# Reading a mixed surface: a nanobody against regulatory protein zeste

How does a small binder hold a surface where greasy and charged side chains sit almost shoulder to shoulder? That is the problem posed by this site on regulatory protein zeste from Rhipicephalinae, a group of ticks. Helices supply an exposed tryptophan, a methionine and a phenylalanine, with acids and arginines between them, and nearby loops add glycines and backbone. A binder must cover the greasy parts without leaving charges unpaired or facing their own kind.

Structures and outcomes alike are computed, not measured: each effect reported here rests on how a structure prediction model rates the interface.

Target sequence: MEKKKINFSEEERAVLLDLLSRHRSVVENKRTDAASASRKRDSWKKIEDEFNSRHNVTPRKWTQLKKCWENMKDKWRRRNAEDMRERFATGGGTPPSSEMTDELQRVGDIASHMAVRLPNP

Starting nanobody: QVQLQESGGGLVQPGGSLRLSCAASGSSISFNIMGWYRQAPGKQRELVAAIALAGDTMYADSVKGRFTISRDNAKNTVYLQMNSLKPEDTAVYYCTAEDLVTRRDYWGQGTQVTVSS

A model of the two together, with the target as the first chain:
């Protein structure tokens, strides 16, 4: 028997983004040491429990939620590449053609905030 | 808000090479499109090279094959390696960062590159 993955709905993606916003300092930490990996895993399992407690979602494993987040970041990255191409088409002018959706803006805010520098000396 | 400081400009003979550096401070550039513009005397400013978040690069036709943009997110720095330099490459080179959420561009002060015999 094969179980097909169900695509995340717009509402489910919004729930996930709310949760990621609360956990962003941990889940988007680029450190790879054992303590950081443990904290990330714990945070993802907490996100799983909170996501599945909502009435308007299909229950998911934290690995599926993480994959969904990675897919949203990939979409955001691809949109950024499109914007770069538009700038080259105009010789460096303002790209006029499309607004970033609210969802992509939220993705960018979460991902950019997680890249905050350590305090300067 | 990000602050950008270019370095590495100077005088070089035709056929020579220079490596420009752009040090960023104030925030991480990991999620910005980074770019290099140049402006020659009497000319409009032009986008020369850009590098997206996933590492995709684009170049103006006039510099393809000679210039390479790269980024080192750990050092919060962007580079422009310029090889086989020509007199028409003479310009002030500006580093830029685009915040794709706000659509705001941040600019450095520029560094002079002069290619002359």
């Amino acid at each position: 028997m094969e179980k097909k993955k169900i695509n995340f709905s717009e509402e489910e993606r919004a729930v996930l983004l709310d949760l990621l916003s609360r956990h962003r300092s941990v889940v988007e930490n680029k450190r790879t040491d054992a303590a950081s990996a443990s904290r990330k895993r714990d945070s993802w399992k907490k996100i799983e429990d909170e996501f599945n407690s909502r009435h308007n979602v299909t229950p998911r494993k934290w690995t599926q939620l993480k994959k969904c987040w990675e897919n949203m970041k990939d979409k955001w990255r691809r949109r950024n590449a499109e914007d770069m191409r538009e700038r080259f088409a105009t010789g460096g002018g303002t790209p006029p053609s499309s607004e970033m959706t609210d969802e992509l803006q939220r993705v960018g805010d979460i991902a950019s905030h997680m890249a905050v520098r350590l305090p300067n000396p | 808000q990000v602050q950008l400081q270019e370095s590495g400009g100077g005088l070089v003979q035709p056929g020579g090479s220079l490596r420009l550096s752009c040090a960023a401070s104030g925030s991480s550039i990991s999620f910005n499109i980074m770019g290099w513009y140049r402006q020659a005397p009497g000319k409009q400013r032009e986008l020369v090279a850009a590098i997206a978040l996933a590492g995709d690069t684009m170049y103006a036709d006039s510099v393809k094959g000679r210039f390479t943009i790269s980024r080192d997110n750990a050092k919060n720095t962007v580079y422009l390696q310029m090889n086989s330099l020509k007199p028409e490459d003479t310009a002030v080179y500006y580093c830029t960062a685009e915040d794709l959420v706000t659509r705001r561009d941040y600019w450095g002060q520029g560094t002079q590159v002069t290619v002359s015999s």

Residues are numbered sequentially along each chain. In the starting model, the binder's Phe31 (first binding loop, CDR1) and Leu53 (CDR2) cover the target's Trp76. Ala50 and Met58 in CDR2 lie against the target's Met84 and Phe88. In CDR3, Glu98 and Asp105 form salt bridges with the target's Arg87, and Arg103 forms one with the target's Asp83. This is the first working design; each design below is compared with the working design of its moment.

## 1. I51L

Q: Good or bad for binding: I51L?

A: Bad, by prediction; the working design stays. Ile51 sits in CDR2 and makes only light contact with the target's Met84. With leucine there, the model no longer settles on a convincing placement, so there are no new contacts to compare. The two side chains are equally greasy and differ only in shape, and so slight an old contact does not explain the loss.

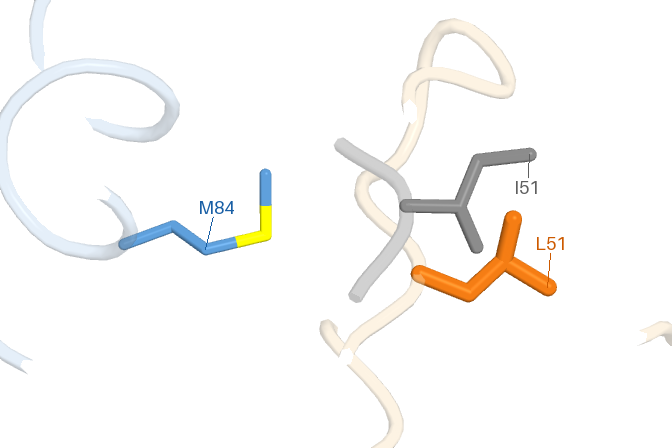
Close-up of I51L, with the target's Met84 drawn. Here and below, any dashes link polar atoms that lie close in one sampled model; only those that persist from model to model count as bonds in the text.

## 2. F31Y + I51L

Q: Does binding survive F31Y + I51L intact?

A: No, predicted binding weakens, and the working design is kept. Phe31, in CDR1, lies against the target's Trp76, Ala111 and Ser112; Ile51 grazes Met84. Tyrosine keeps the aromatic ring and adds a hydroxyl, but the model gives no reliable placement to show where it goes. Since I51L also loses on its own, this pair cannot say whether F31Y does harm.

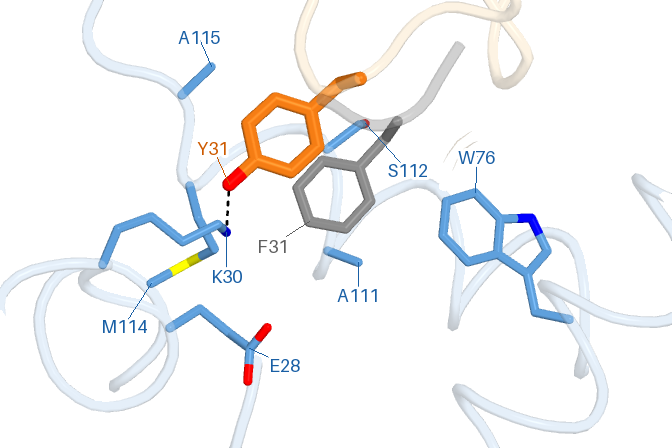
Close-up of F31Y, with the target's Glu28, Lys30, Trp76, Ala111, Ser112, Met114 and Ala115 drawn.

## 3. S30D + Y59W

Q: I wonder if you could help me understand the effect of S30D + Y59W on how well the binder recognises the target.

A: Predicted recognition suffers, so the working design is unchanged. Ser30 in CDR1 touches the target's Lys30 only lightly, and Tyr59 in CDR2 does the same with Phe88. An acid near a lysine looks sensible on charge alone, yet the complex is not confidently placed, and the contacts offer no explanation. Nor can the two replacements be told apart.

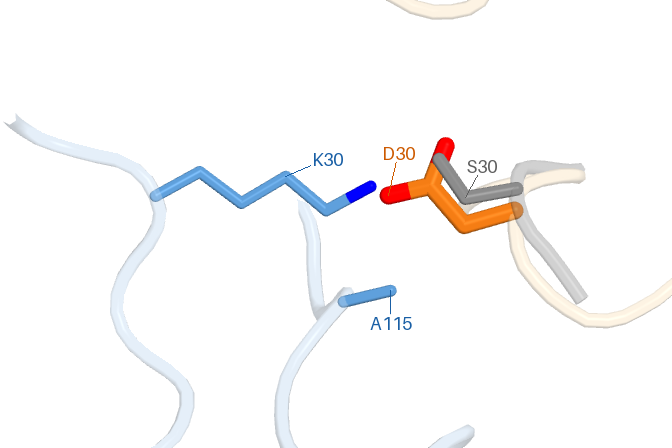
Close-up of S30D, the variant laid onto the earlier design's pose, with the target's Lys30 and Ala115 drawn.

## 4. F31L + E98D + D105H

Q: Good or bad for binding: F31L + E98D + D105H?

A: Bad, according to the model, and the working design stands. Phe31 covers Trp76, Ala111 and Ser112 on the target, while Glu98 and Asp105, both in CDR3, pair with the target's Arg87. Glu98 also sits near Asp83, a like charge. No trustworthy pose emerges for the new side chains. Leucine gives up an aromatic ring and histidine gives up a full negative charge, either of which may contribute, but the three replacements are not separated.

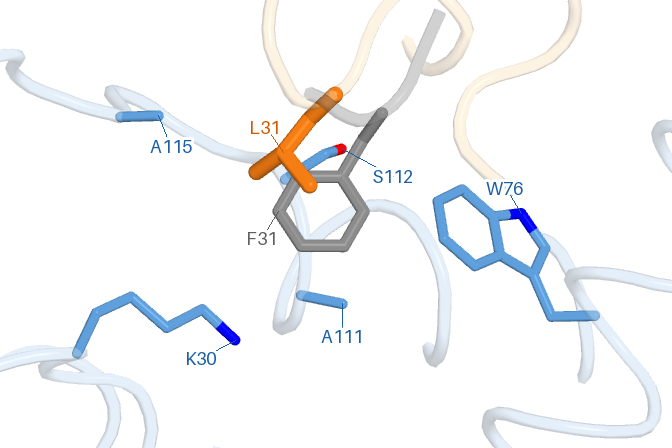
Close-up of F31L, with the target's Lys30, Trp76, Ala111, Ser112 and Ala115 drawn.

## 5. S30E + R103D

Q: Does binding survive S30E + R103D intact?

A: No, it is predicted to weaken, and the working design remains. Ser30 makes slight contact with the target's Lys30. Arg103, in CDR3, has a salt bridge with the target's Asp83, though it also lies near Arg79, which shares its charge. The variant has no dependable pose. A likely reason is that aspartate at 103 replaces an attraction to Asp83 with a repulsion, though S30E may share the blame.

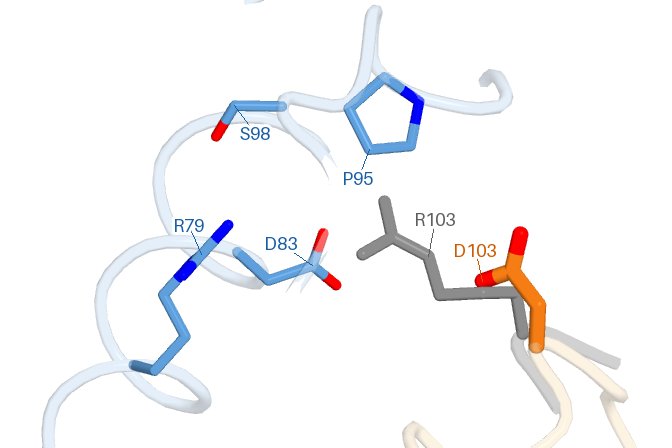
Close-up of R103D, with the target's Arg79, Asp83, Pro95 and Ser98 drawn.

## 6. L53Q

Q: I wonder if you could help me understand the effect of L53Q on how well the binder recognises the target.

A: Recognition improves by a large margin in the prediction, and L53Q is carried forward. Leu53, in CDR2, rests against the target's Trp76, Arg77 and Asn80. Gln53 still lies on Trp76, now hydrogen-bonds to it as well, and reaches Gly108; its own backbone hydrogen-bonds to Asn80. The whole pose shifts: Asn32 gains a hydrogen bond to Asp83, while Phe31 gives up its contacts with Trp76, Ala111 and Ser112. Glutamine's polar end probably helps, since leucine's side chain cannot hydrogen-bond, but the shift may account for part of the gain.

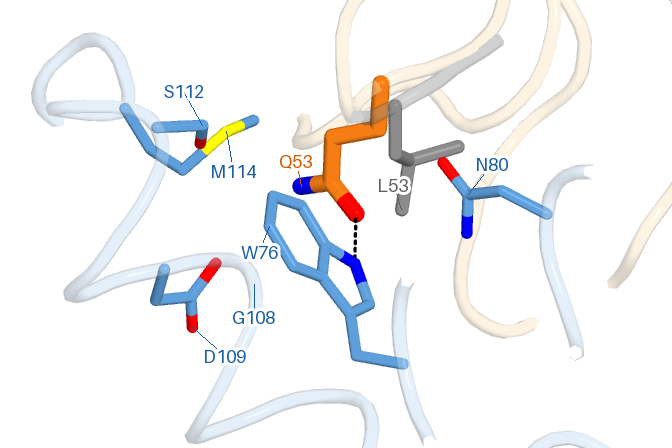
Close-up of L53Q, the old binder laid onto the new pose, with the target's Trp76, Asn80, Gly108, Asp109, Ser112 and Met114 drawn.

## 7. I33M + Y59F

Q: Good or bad for binding: I33M + Y59F?

A: Neither good nor bad, as far as the model can tell, and the pair is not carried forward. Ile33 in CDR1 lies against the target's Asp83, Met84 and Arg87; Met33 keeps only Arg87. Residue 59 grazes Phe88 with or without its hydroxyl. Asn32 loses its hydrogen bond to Asp83, while Ala52 gains contact with Met84 and Met58 with Arg85. These small losses and gains may roughly cancel.

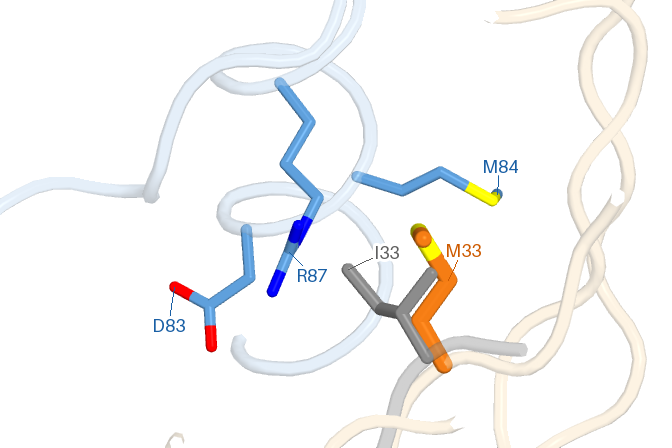
Close-up of I33M, with the target's Asp83, Met84 and Arg87 drawn.

## 8. S30R + A52N + R103Y

Q: Does binding survive S30R + A52N + R103Y intact?

A: No, predicted binding weakens severely, and the working design is kept. In the shifted pose Ser30 hydrogen-bonds to the target's Asp109, Ala52 in CDR2 lies against Asn80, and Arg103 keeps its salt bridge with Asp83. The variant is not placed with any confidence, so its contacts cannot be read. Losing the Arg103 pairing is one possible cost, but nothing here identifies which replacement is responsible.

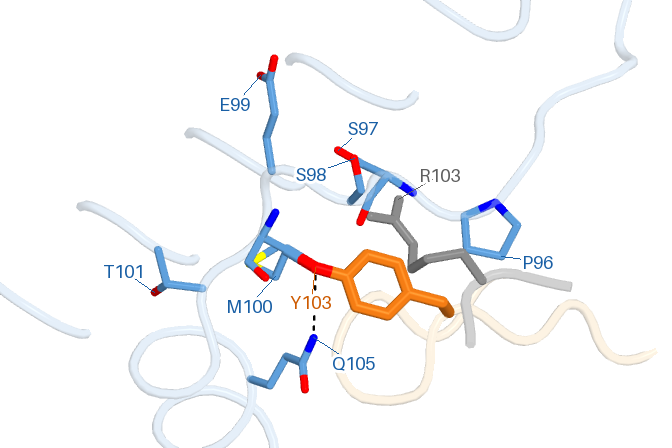
Close-up of R103Y, with the target's Pro96, Ser97, Ser98, Glu99, Met100, Thr101 and Gln105 drawn.

## 9. S30R + V101P + R103Y

Q: I wonder if you could help me understand the effect of S30R + V101P + R103Y on how well the binder recognises the target.

A: Recognition improves in the prediction, and all three replacements are carried forward. Arg30 forms a salt bridge with the target's Asp109 and a hydrogen bond to Gln105. Tyr103 gives up the pairing with Asp83 but lies against Pro96 and Glu99, and its side chain hydrogen-bonds to the backbone of Met100. Pro101, in CDR3, touches Glu99 and Gln105 only lightly. Opposite charges at Arg30 and Asp109 plausibly help, though the three share the credit. S30R and R103Y also appear in the previous, failed design, so their value seems to depend on what accompanies them.

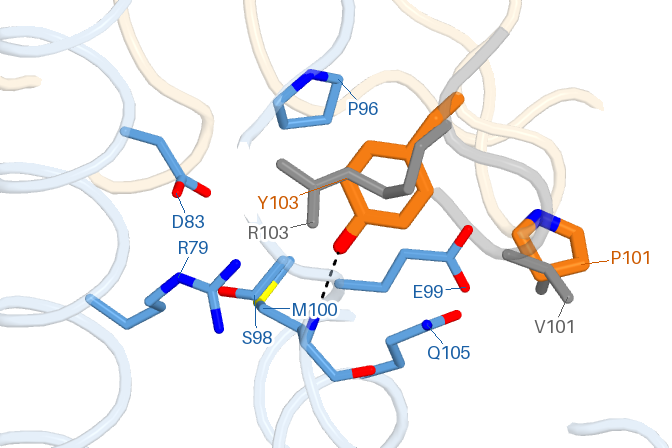
Close-up of R103Y and V101P, with the target's Arg79, Asp83, Pro96, Ser98, Glu99, Met100 and Gln105 drawn.

## 10. D105Y

Q: Good or bad for binding: D105Y?

A: Bad, the model predicts, and the working design does not change. Asp105 forms a salt bridge with the target's Arg87. Tyr105 lies against Gly92 instead, and the neighbouring framework residue Leu47 loses its contact with Arg87. Tyrosine carries no negative charge to offer an arginine, which probably explains the loss.

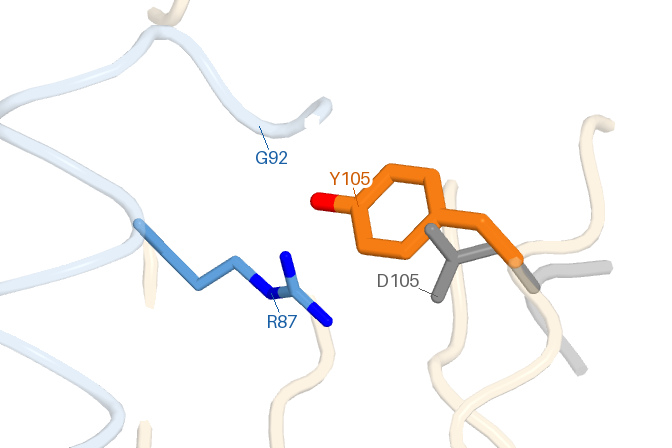
Close-up of D105Y, with the target's Arg87 and Gly92 drawn.

## 11. R30Y + Y59R + E98D

Q: Does binding survive R30Y + Y59R + E98D intact?

A: No, it weakens greatly by prediction, and the working design stays. Tyr30 still lies against the target's Asp109 and reaches Met114, but the salt bridge with Asp109 and the hydrogen bond to Gln105 are gone. Arg59 grazes Phe88 as Tyr59 does, and Asp98 keeps the salt bridge with Arg87. The lost charge pairing at position 30 is the clearest suspect, though three replacements change together.

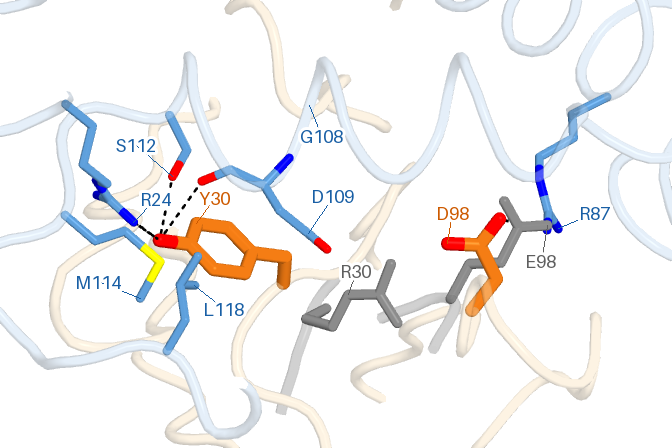
Close-up of R30Y and E98D, with the target's Arg24, Arg87, Gly108, Asp109, Ser112, Met114 and Leu118 drawn.

## 12. M58I + P101L

Q: I wonder if you could help me understand the effect of M58I + P101L on how well the binder recognises the target.

A: Predicted recognition suffers badly, and neither replacement is kept. Met58, in CDR2, lies against the target's Met84, Arg85 and Phe88, while Pro101 only brushes Glu99 and Gln105. The model cannot place the variant convincingly. Isoleucine is shorter than methionine and may cover that patch less fully, but P101L could matter just as much.

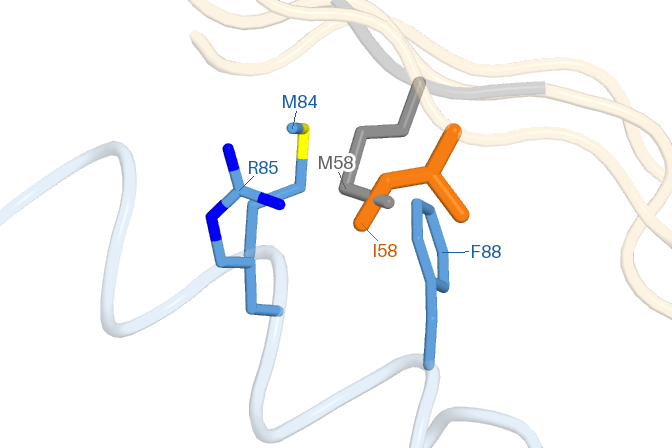
Close-up of M58I, with the target's Met84, Arg85 and Phe88 drawn.

## 13. R30F

Q: Good or bad for binding: R30F?

A: Bad, and strongly so in the prediction; the working design holds. Phe30 gathers contacts with the target's Asp109, Met114 and Arg117, yet loses the salt bridge with Asp109 and the hydrogen bond to Gln105. This replacement stands alone, so the loss belongs to position 30. The likely reason is that a greasy ring cannot pair with an acid as arginine does.

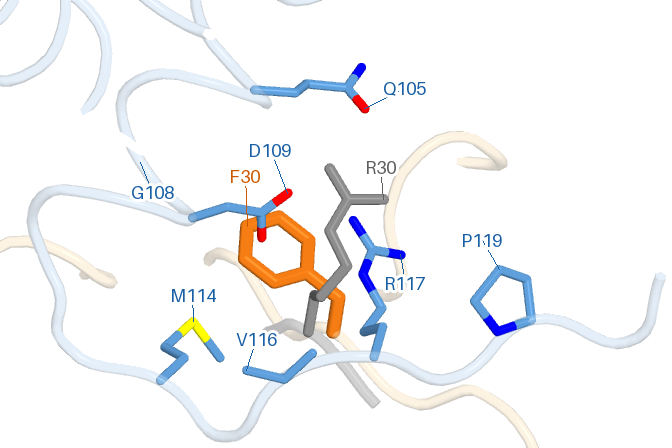
Close-up of R30F, with the target's Gln105, Gly108, Asp109, Met114, Val116, Arg117 and Pro119 drawn.

## 14. I29F + A52N

Q: Does binding survive I29F + A52N intact?

A: Yes, and it improves, according to the model; both replacements are carried forward. Asn52's side chain hydrogen-bonds to the backbone of the target's Asn80 and lies against Asn80 and Met84, where Ala52 meets only Asn80. Phe29, in CDR1, grazes Ala115, much as Ile29 grazes Met114 and Val116. Some hydrogen bonds disappear: Asn32 to Asp83, and those from the backbones of Gln53 and Ala54 to Asn80. Asparagine's polar group, which alanine lacks, may outweigh them, but I29F is not tested separately.

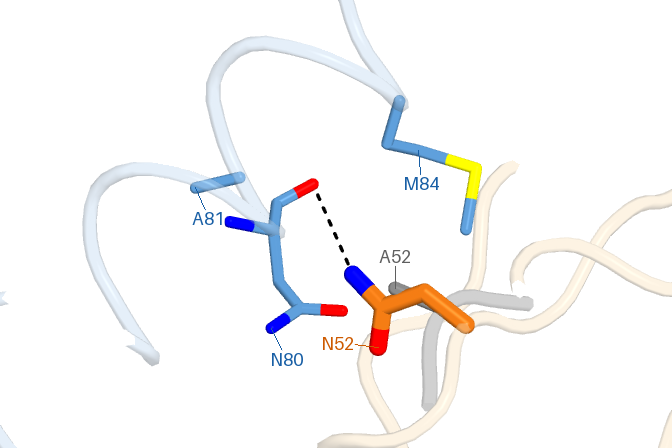
Close-up of A52N, with the target's Asn80, Ala81 and Met84 drawn.

## 15. T57P

Q: I wonder if you could help me understand the effect of T57P on how well the binder recognises the target.

A: Recognition looks essentially the same in the prediction, and T57P is not carried forward. Thr57, in CDR2, grazes the target's Met84, and so does Pro57. Ala54 loses its contact with Asn80, apparently at little cost. With so light a touch at 57, a small effect is unsurprising.

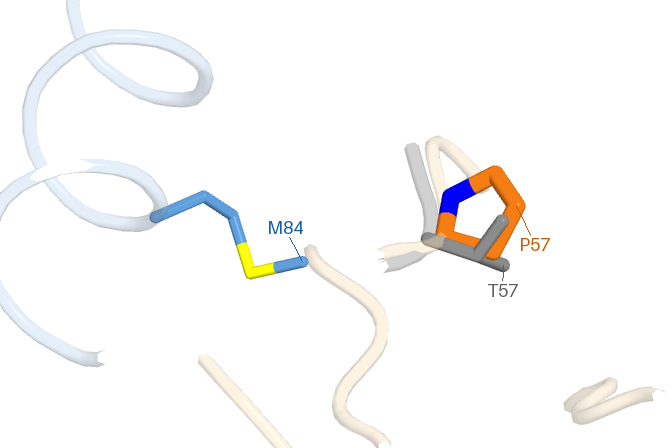
Close-up of T57P, with the target's Met84 drawn.

## 16. P101N

Q: Good or bad for binding: P101N?

A: Bad, by prediction, and the working design is retained. Pro101 lightly touches the target's Glu99 and Gln105; Asn101 touches Gln105 and Arg117 just as lightly. Swapping one faint contact for another does not explain the loss.

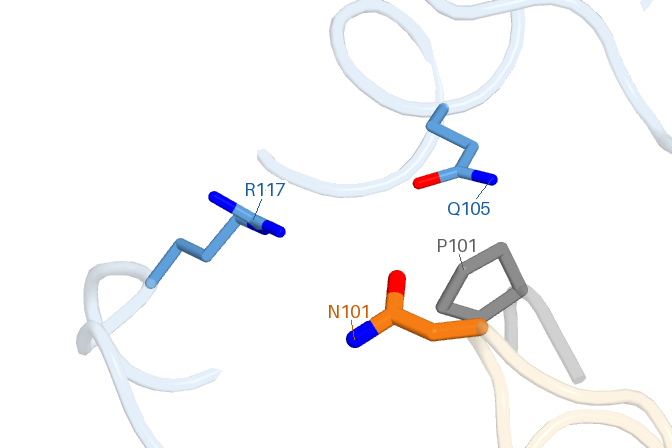
Close-up of P101N, with the target's Gln105 and Arg117 drawn.

## The design that stands at the end

The best design overall is the one reached with I29F + A52N, which also carries S30R, L53Q, V101P and R103Y. It is predicted to be far better than the start, with moderate confidence in its modelled interface.

Final nanobody: QVQLQESGGGLVQPGGSLRLSCAASGSSFRFNIMGWYRQAPGKQRELVAAINQAGDTMYADSVKGRFTISRDNAKNTVYLQMNSLKPEDTAVYYCTAEDLPTYRDYWGQGTQVTVSS

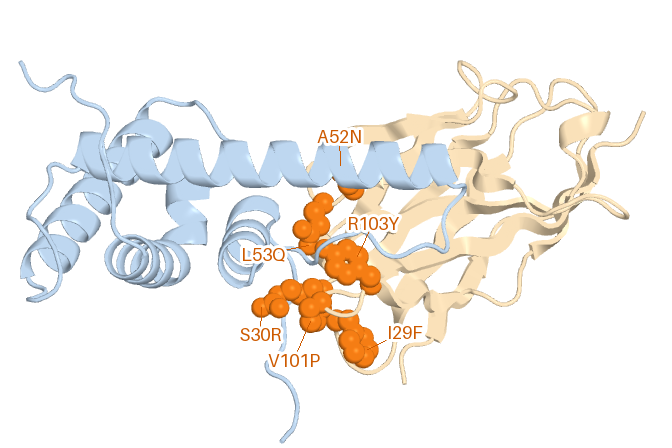
The whole final complex, target pale blue and binder pale orange, with the side chains that differ from the start as orange spheres.

## What this target wants from a binder

Q: Which positions carry the interface, and what does each need?

A: The predictions favor matching charge with charge first. Position 30 wants arginine, facing the target's Asp109: phenylalanine alone loses heavily there, and tyrosine loses in company. Position 105 wants an acid for Arg87, since tyrosine alone is worse. Glu98 pairs with Arg87 too; aspartate can keep that bridge, but appears only in losing combinations, so its own effect is unknown.

CDR2 favors polar side chains beside greasy ones. Glutamine at 53 is clearly preferred to leucine near Trp76. Asparagine at 52 can reach the backbone of Asn80, but it fails in one combination and succeeds in another, so its worth remains tentative. Ala50 and Met58 cover Met84 and Phe88. Tyrosine at 103 suits the loop around Pro96 and Met100 in the final setting, with similar doubt.

Q: What is best avoided?

A: Avoid trading a charge pair for a greasy or aromatic contact, as at 30 and 105. Be wary of quiet positions as well: I51L and P101N both lose despite faint contacts, whereas T57P changes little. A light touch on the target does not guarantee freedom to change.